# Minibinder mutations against the small subunit of Marinomonas nitrite reductase (NAD(P)H)

Target sequence: MTTRWTVLCEQADLIEGAGIAAMLDGQQLALFYVPESEQKVFAISNWDPIGKANVLSRGLLANLKDQWSVASPLYKQHYELLSGQCLEEEGVQIPTWSVKLETGKVLVACE

Starting binder, 91 residues: GRPYFSKKELKELIEKFAEELAKKHGLSKEQKEELLEIGYAIMVEPVGQVVKDDRAAAYPGSYGSDDYLPPVTEEDIQNVLKAIADNILAQ

Predicted complex (target, then binder):
């Protein structure tokens, strides 16, 4: 059982400082391209469990105390991009995926 | 089953639910227009909506057409519009 890195999309599909939606094995992901960050790319669930809709790719990126987060466009809760932790509500956390840029591709870690 | 709405179907549902909310909350013509505009921007505008899966050969359905968007349920549409209306009414 080893981690497989598979191509999710092209780097050219990403939009600097914004989110895009992607589908992976029936899951709707939000991908964020933040070139000034150490990670460069992040993947979280597109589902906002508070607003109850697949909208997080449409959210506004924020950098608070060296933590990148996205604010939902619905009720403005922030989700930290690395952990998926909601900053406003303890006990609310969303799924995340490991992603990286390699040779012009966005790769996602799968089992 | 068909997990996605076409762009036309999505716009029709957005208009239907926005009309219902406008009546429920007594929104002005201008407030209803704002509700629709923001709803389209969040749910319909193509930028950042569809990304090809790296497993395209095994990926169910075709998402390369601008007539089809990522899965959006009627519940998603209703909850997005509700949030927009809440924000409009809070102004």
């Amino acid at each position: 059982m080893t981690t497989r890195w598979t191509v999710l999309c092209e780097q050219a599909d990403l939009i600097e400082g914004a989110g895009i939606a992607a589908m992976l094995d029936g899951q709707q992901l939000a991908l964020f391209y933040v070139p000034e960050s150490e990670q460069k790319v992040f993947a979280i669930s597109n589902w906002d469990p508070i607003g109850k809709a697949n909208v997080l790719s449409r959210g506004l990126l924020a950098n608070l105390k060296d933590q990148w987060s996205v604010a939902s466009p619905l009720y403005k809760q922030h989700y930290e991009l690395l952990s998926g932790q909601c900053l406003e509500e303890e006990g609310v956390q969303i799924p995340t995926w490991s992603v990286k840029l390699e040779t012009g591709k966005v790769l996602v870690a799968c089992e | 089953g068909r997990p996605y709405f076409s762009k036309k179907e999505l716009k029709e549902l957005i208009e239907k639910f926005a009309e219902e909310l406008a009546k429920k909350h007594g929104l002005s013509k201008e407030q209803k227009e704002e509700l629709l505009e923001i709803g389209y921007a969040i749910m319909v505008e193509p930028v950042g909506q569809v990304v090809k899966d790296d497993r395209a050969a095994a990926y169910p359905g075709s998402y390369g057409s601008d007539d089809y968007l990522p899965p959006v349920t009627e519940e998603d549409i209703q909850n997005v519009l509700k949030a927009i209306a809440d924000n409009i009414l809070a102004q």

The starting binder meets target R58 and P73 with helix 2 and the following loop, pairs a short strand with target A21, and sets P71 against target M23 and Q28. Its helix 3 runs along target K52, A53, L74 and Y75.

All structures and binding effects here are computed, not measured. Each trial mutates the parent sequence, the best binder so far, which is replaced only where stated.

## Trial 1: Y59->M + P71->Q

Against the target, Y59->M + P71->Q makes for an essentially unchanged binder in the prediction. The pose shifts and loop position 59 loses its faint touch on target M23. Glutamine keeps proline's contacts with target M23 and Q28, including the backbone hydrogen bond, so these apparently do not require the ring.

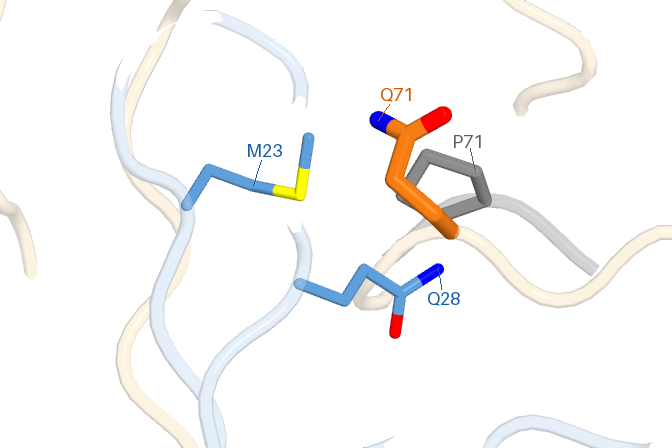
P71->Q beside target M23 and Q28, with the old side chain gray, the new one orange and target residues blue. Each close-up shows one of several predicted models, with close polar atoms joined by dashes; a bond that most other predictions lack is treated as absent in the text.

## Trial 2: D53->T + K82->R

The D53->T + K82->R variant shows about the same predicted binding. Loop position 53 loses a marginal contact with target M23 as the pose shifts, while arginine in helix 3 only grazes target Y75, as lysine does.

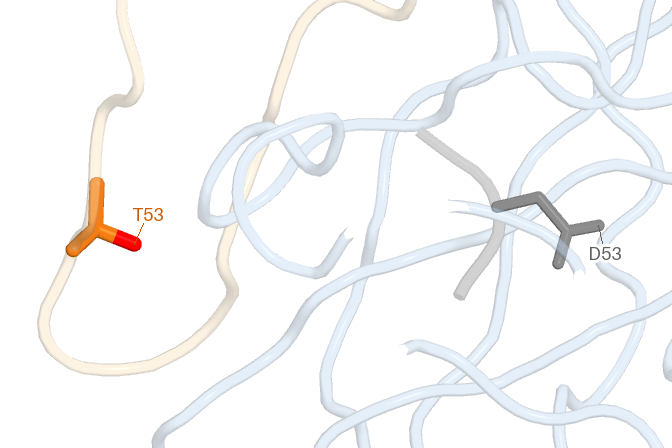
D53->T, with the old binder laid onto the new pose and no target residue near enough to draw.

## Trial 3: A83->M + D86->I

With A83->M + D86->I, predicted binding deteriorates sharply, and no reliable pose emerges. In the parent's helix 3, A83 nestles against target L74 and Y75, and D86 hydrogen-bonds to that tyrosine. Methionine may be too large, and isoleucine cannot make the bond; either could be responsible.

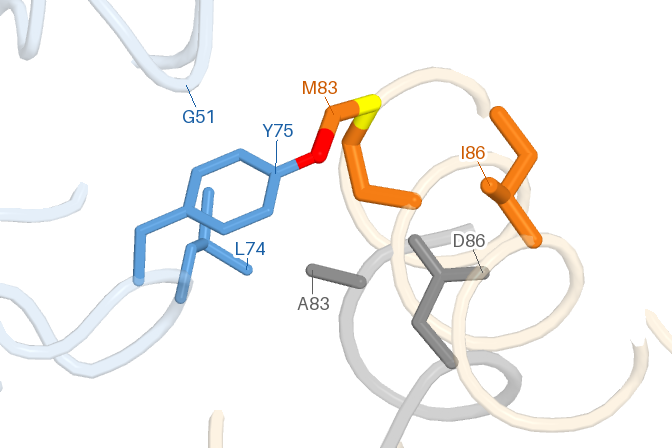
A83->M + D86->I near target G51, L74 and Y75.

## Trial 4: Y59->T + D76->V

The Y59->T + D76->V variant is predicted to be a far worse binder than the parent sequence. Its placement is uncertain. Y59 is marginal at the interface, whereas D76 in helix 3 rests on target A53. The branched valine may suit that spot poorly, though its effect is not isolated.

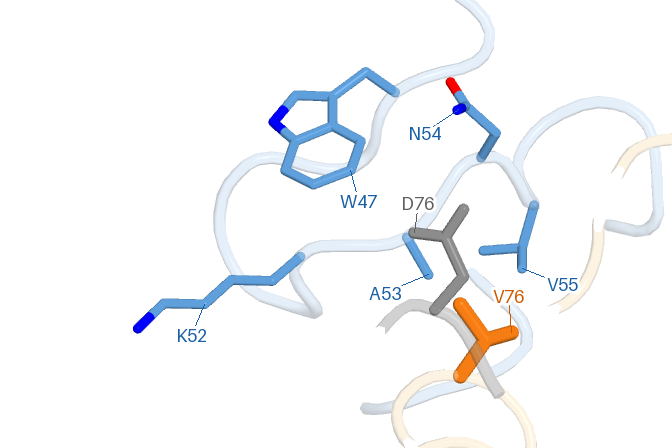
D76->V among target W47, K52, A53, N54 and V55.

## Trial 5: D54->E + Y59->M

With D54->E + Y59->M in place, the binder roughly matches the parent sequence in predicted binding. In a shifted pose, the longer loop glutamate reaches target T6 and L24, while M59 has no steady contact. Binder K52 gains contacts with target C9 and M23 and a salt bridge to D13. Repulsion between E54 and target D25 may offset these gains.

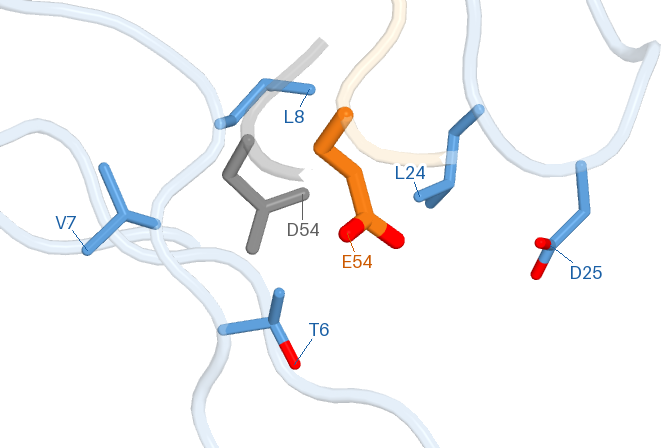
D54->E near target T6, V7, L8, L24 and D25.

## Trial 6: Q49->F + V50->I

Once Q49->F + V50->I is introduced, the predicted interaction strengthens greatly, and this variant becomes the parent sequence. Both original strand residues only brush target A21. In the shifted pose, F49 covers target A21, A22 and M23, while I50 meets C9 and A22 and forms backbone hydrogen bonds with A21 and M23.

Binder V47 also gains contact with target R58, and binder P70 with target A21. Larger hydrophobic side chains probably bury this nonpolar surface and steady the strand pairing, although the two share the credit.

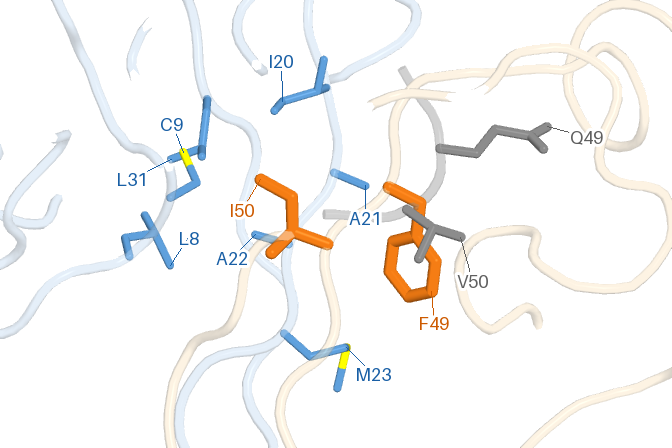
Q49->F + V50->I against target C9 and the I20 to M23 stretch.

## Trial 7: I50->G + K52->F

Against the target, I50->G + K52->F makes for a worse predicted binder. Glycine loses isoleucine's packing and backbone bonds, and neighboring G48 and F49 lose contacts too. In the loop, F52 merely trades a graze of target V7 for one of M23. The flexible glycine plausibly loosens the strand.

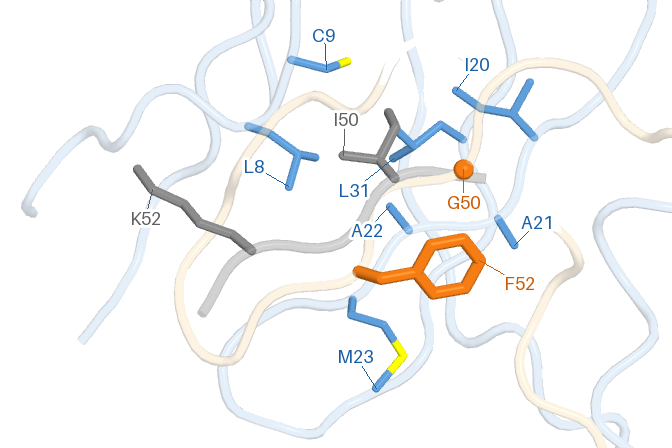
I50->G + K52->F near target C9, A21, A22 and M23.

## Trial 8: R55->N + D67->N

The R55->N + D67->N variant shows essentially unchanged predicted binding. Neither loop position holds a steady target contact before or after, which probably explains the tolerance.

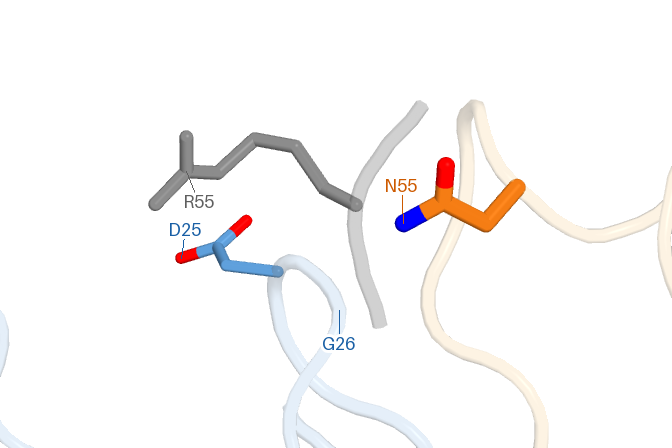
R55->N near target D25 and G26, with the old binder laid onto the new pose.

## Trial 9: Y63->M + D86->E

With Y63->M + D86->E, predicted binding falls steeply. E86 keeps the hydrogen bond to target Y75 but loses aspartate's close packing against it. Loop position 63 has no steady target contact in either form. These small contact changes do not explain so large a loss.

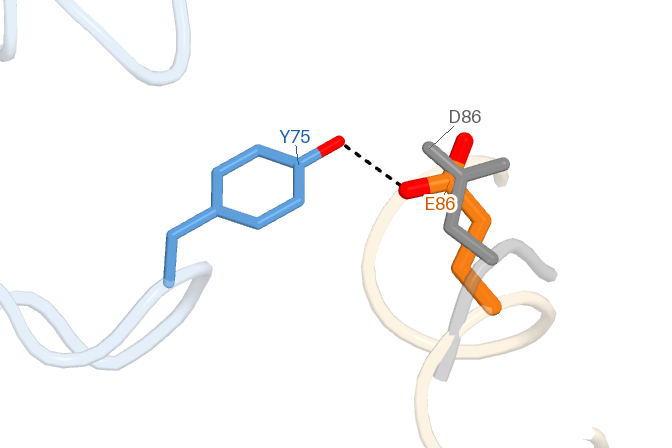
D86->E beside target Y75.

## Trial 10: G48->K + A57->V

The G48->K + A57->V variant is predicted to bind worse than the parent sequence. Lysine, just before the strand, keeps the backbone bond to target A21 and adds a salt bridge to D13 and contact with I20. Loop position 57 stays off the interface. The contacts do not account for the decline; the loop may need glycine's backbone freedom.

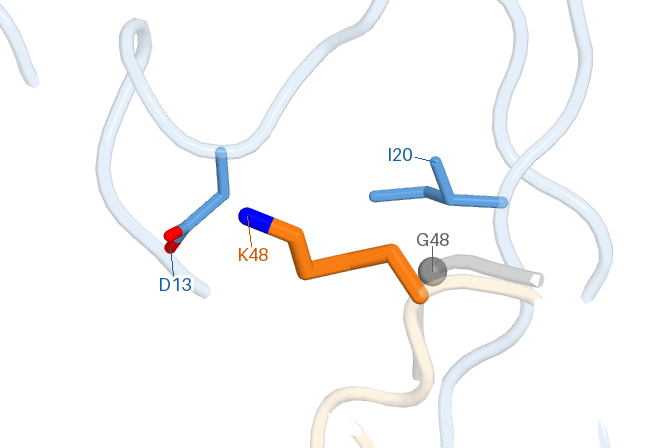
G48->K with target D13 and I20.

## Trial 11: P71->H + N79->D

With P71->H + N79->D in place, the binder is predicted to underperform the parent sequence badly, and has no dependable pose. In the parent, P71 contacts target M23 and Q28, while N79 in helix 3 hydrogen-bonds to the backbone of target K52. Aspartate lacks asparagine's donor group, which could matter, as could histidine's bulk.

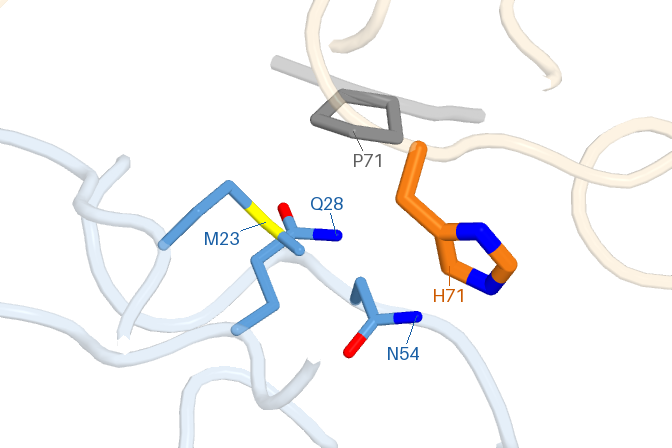
P71->H near target M23, Q28 and N54, with the variant laid onto the earlier pose.

## Trial 12: K52->Y + A56->M

Once K52->Y + A56->M is introduced, the predicted interaction weakens greatly. The binder adopts a different pose: loop position 52, formerly brushing target V7, now hydrogen-bonds to target E36 and touches N63. Position 56 still lacks a steady contact. The new contacts appear a poor substitute for the original arrangement.

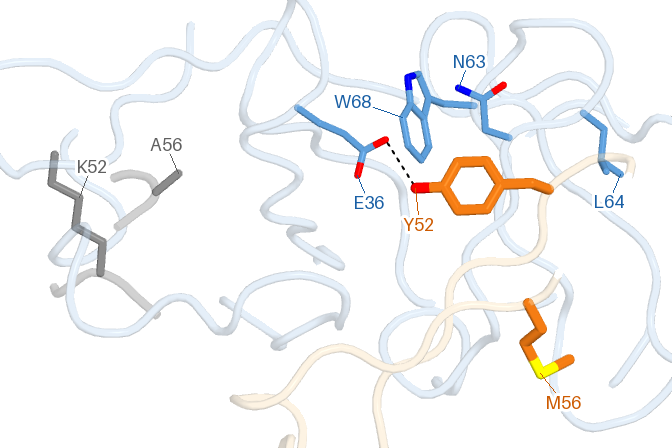
K52->Y + A56->M near target E36, N63, L64 and W68, with the old binder laid onto the new pose.

## Trial 13: V47->I + V51->N

Against the target, V47->I + V51->N makes for a better predicted binder, which becomes the parent sequence. Loop residue V47 contacts only target R58; isoleucine, one carbon larger, also reaches I20 and S57, probably filling spare room. Strand position 51 goes from a light touch to firm contact with target M23.

Binder I42 additionally gains target V55, and binder D53 gains target M23 and L24. Either mutation could drive this closer fit.

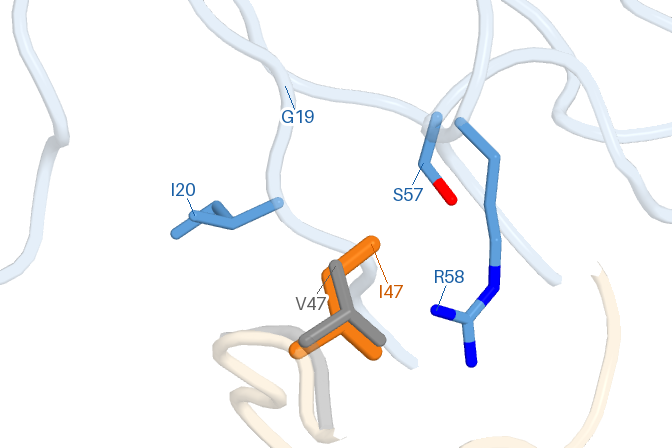
V47->I among target G19, I20, S57 and R58.

## Trial 14: I42->Y + N87->W

The I42->Y + N87->W variant shows much poorer predicted binding. Y42 in helix 2 keeps target R58 and P73 but loses V55, and binder I47 loses target I20 and S57. W87 in helix 3 forfeits asparagine's hydrogen bond to the backbone of target L74. The large rings may fit these positions badly.

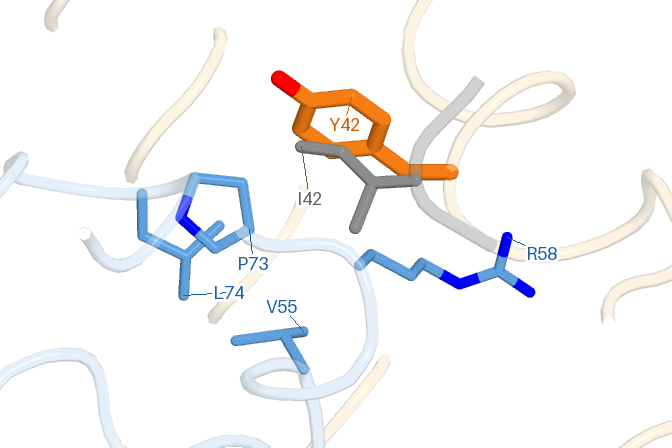
I42->Y near target V55, R58, P73 and L74.

## Trial 15: I42->L + P46->I

With I42->L + P46->I, predicted binding deteriorates. Leucine trades target V55 for packing against R58, which loop position 46 still only skims. Binder E45 loses its backbone bond to target R58, and binder I47 moves from target I20 and S57 to I15. Isoleucine's shape at 42 or proline's rigidity at 46 may hold this loop in place.

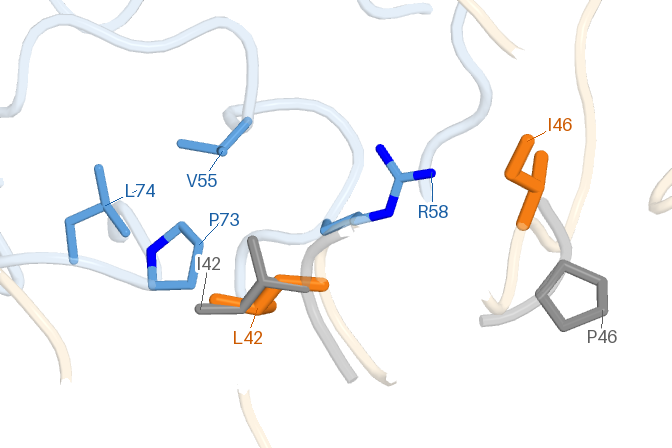
I42->L + P46->I near target V55, R58, P73 and L74.

## Trial 16: D53->Q + D76->P

The D53->Q + D76->P variant is predicted to be a worse binder than the parent sequence. D53 now lies along target M23 to D25 and hydrogen-bonds to the backbone of D25 and G26; glutamine retains only a trace of the M23 contact. P76 adds target W47 to A53, and other contacts rearrange, with binder I47 again losing target I20 and S57. These losses may outweigh removing the like charge beside target D25.

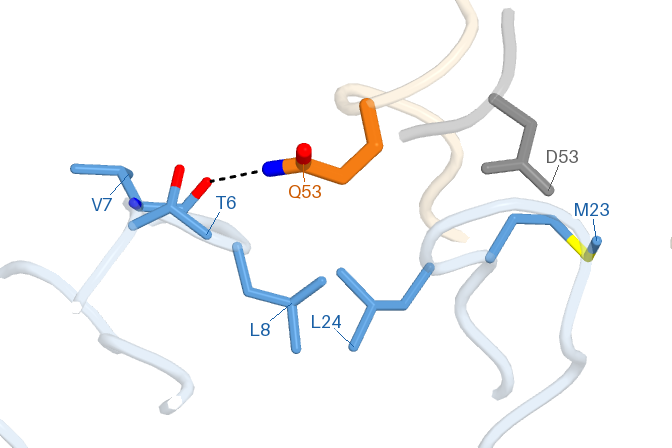
D53->Q near target T6, V7, L8, M23 and L24, with the old binder laid onto the new pose.

## Trial 17: M43->Q + F49->M

With M43->Q + F49->M in place, the binder falls far below the parent sequence in predicted binding. Position 43 in helix 2 remains marginal to target R58, but M49 keeps none of phenylalanine's steady contacts. The pose shifts, and binder I42, I47 and G48 lose contacts. A flexible hydrophobic chain seems unable to replace the flat ring.

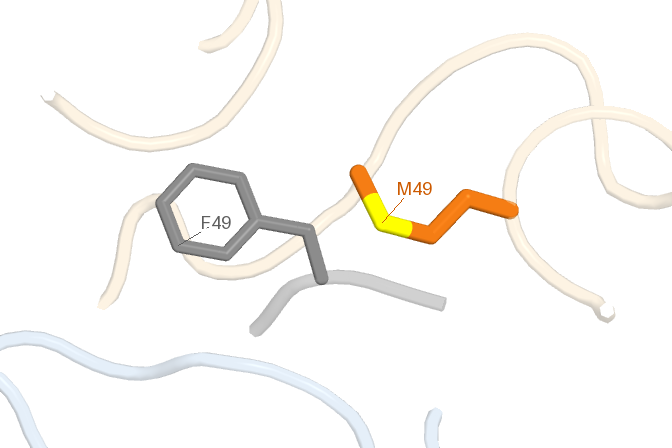
F49->M, with the old binder laid onto the new pose and no target residue near enough to draw.

## Trial 18: V44->Y + V80->Y

Once V44->Y + V80->Y is introduced, the predicted interaction weakens severely, leaving no trustworthy pose. In the parent, V44 in helix 2 grazes target R58, and V80 in helix 3 sits against target L74. Either tyrosine could crowd the interface or the binder's own fold.

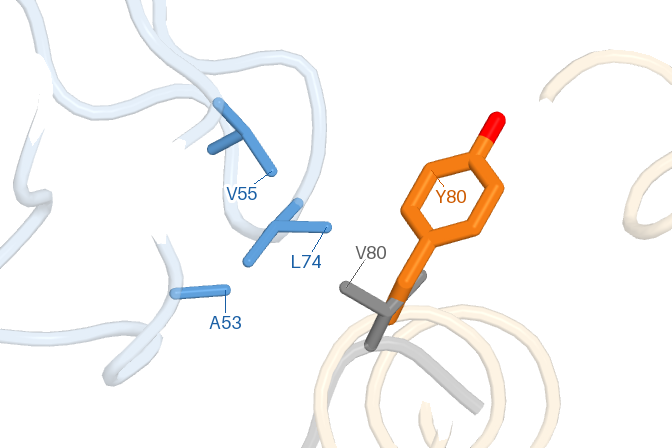
V80->Y near target A53, V55 and L74.

## Trial 19: F49->E + I50->V

Against the target, F49->E + I50->V makes for a far worse predicted binder. Both strand positions lose all steady contact, the pose shifts, and binder G48 loses its bond to target A21. Glutamate probably suits the nonpolar patch poorly, while valine offers less surface than isoleucine.

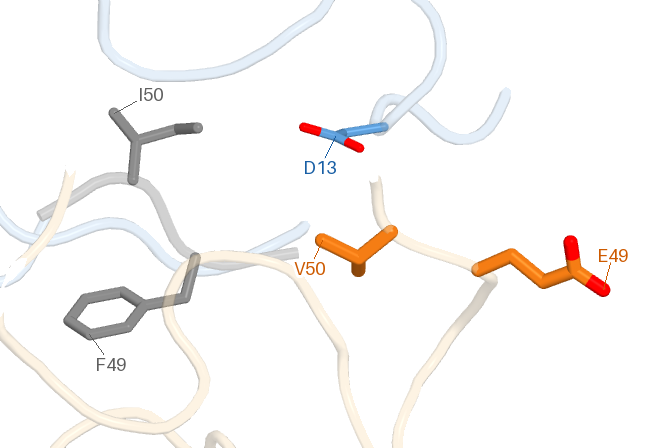
F49->E + I50->V near target D13, with the old binder laid onto the new pose.

## What the target wants from a binder

The best design carries V47->I + Q49->F + V50->I + V51->N. It is predicted to bind far better than the starting binder, with a confidently modelled interface.

Final sequence: GRPYFSKKELKELIEKFAEELAKKHGLSKEQKEELLEIGYAIMVEPIGFINKDDRAAAYPGSYGSDDYLPPVTEEDIQNVLKAIADNILAQ

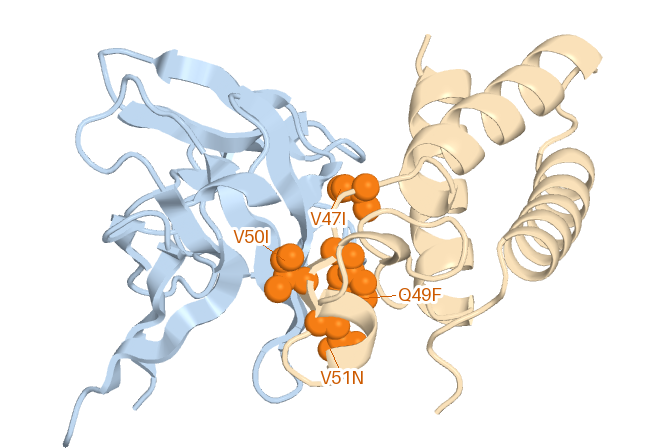
The final complex, with the target pale blue, the binder pale orange and side chains that differ from the start as orange spheres.

The predictions favor a binder strand paired with target A21 to M23, with an aromatic ring at 49 and isoleucine at 50. Around these, they favor isoleucine at 42 and 47 near target R58, glycine at 48, asparagine at 51, and aspartate at 53 bonding to the target backbone.

Along helix 3, they favor compact V80 and A83 against target L74 and Y75, plus the short polar D76, N79, D86 and N87. Since all mutations come in pairs, each individual preference is an inference.

The predictions argue against bulky replacements on these helix faces, glycine at 50, and a charged or flexible side chain at 49. Loop positions 55 and 67 appear tolerant, but other positions without contacts may not be, and an added salt bridge does not guarantee better predicted binding.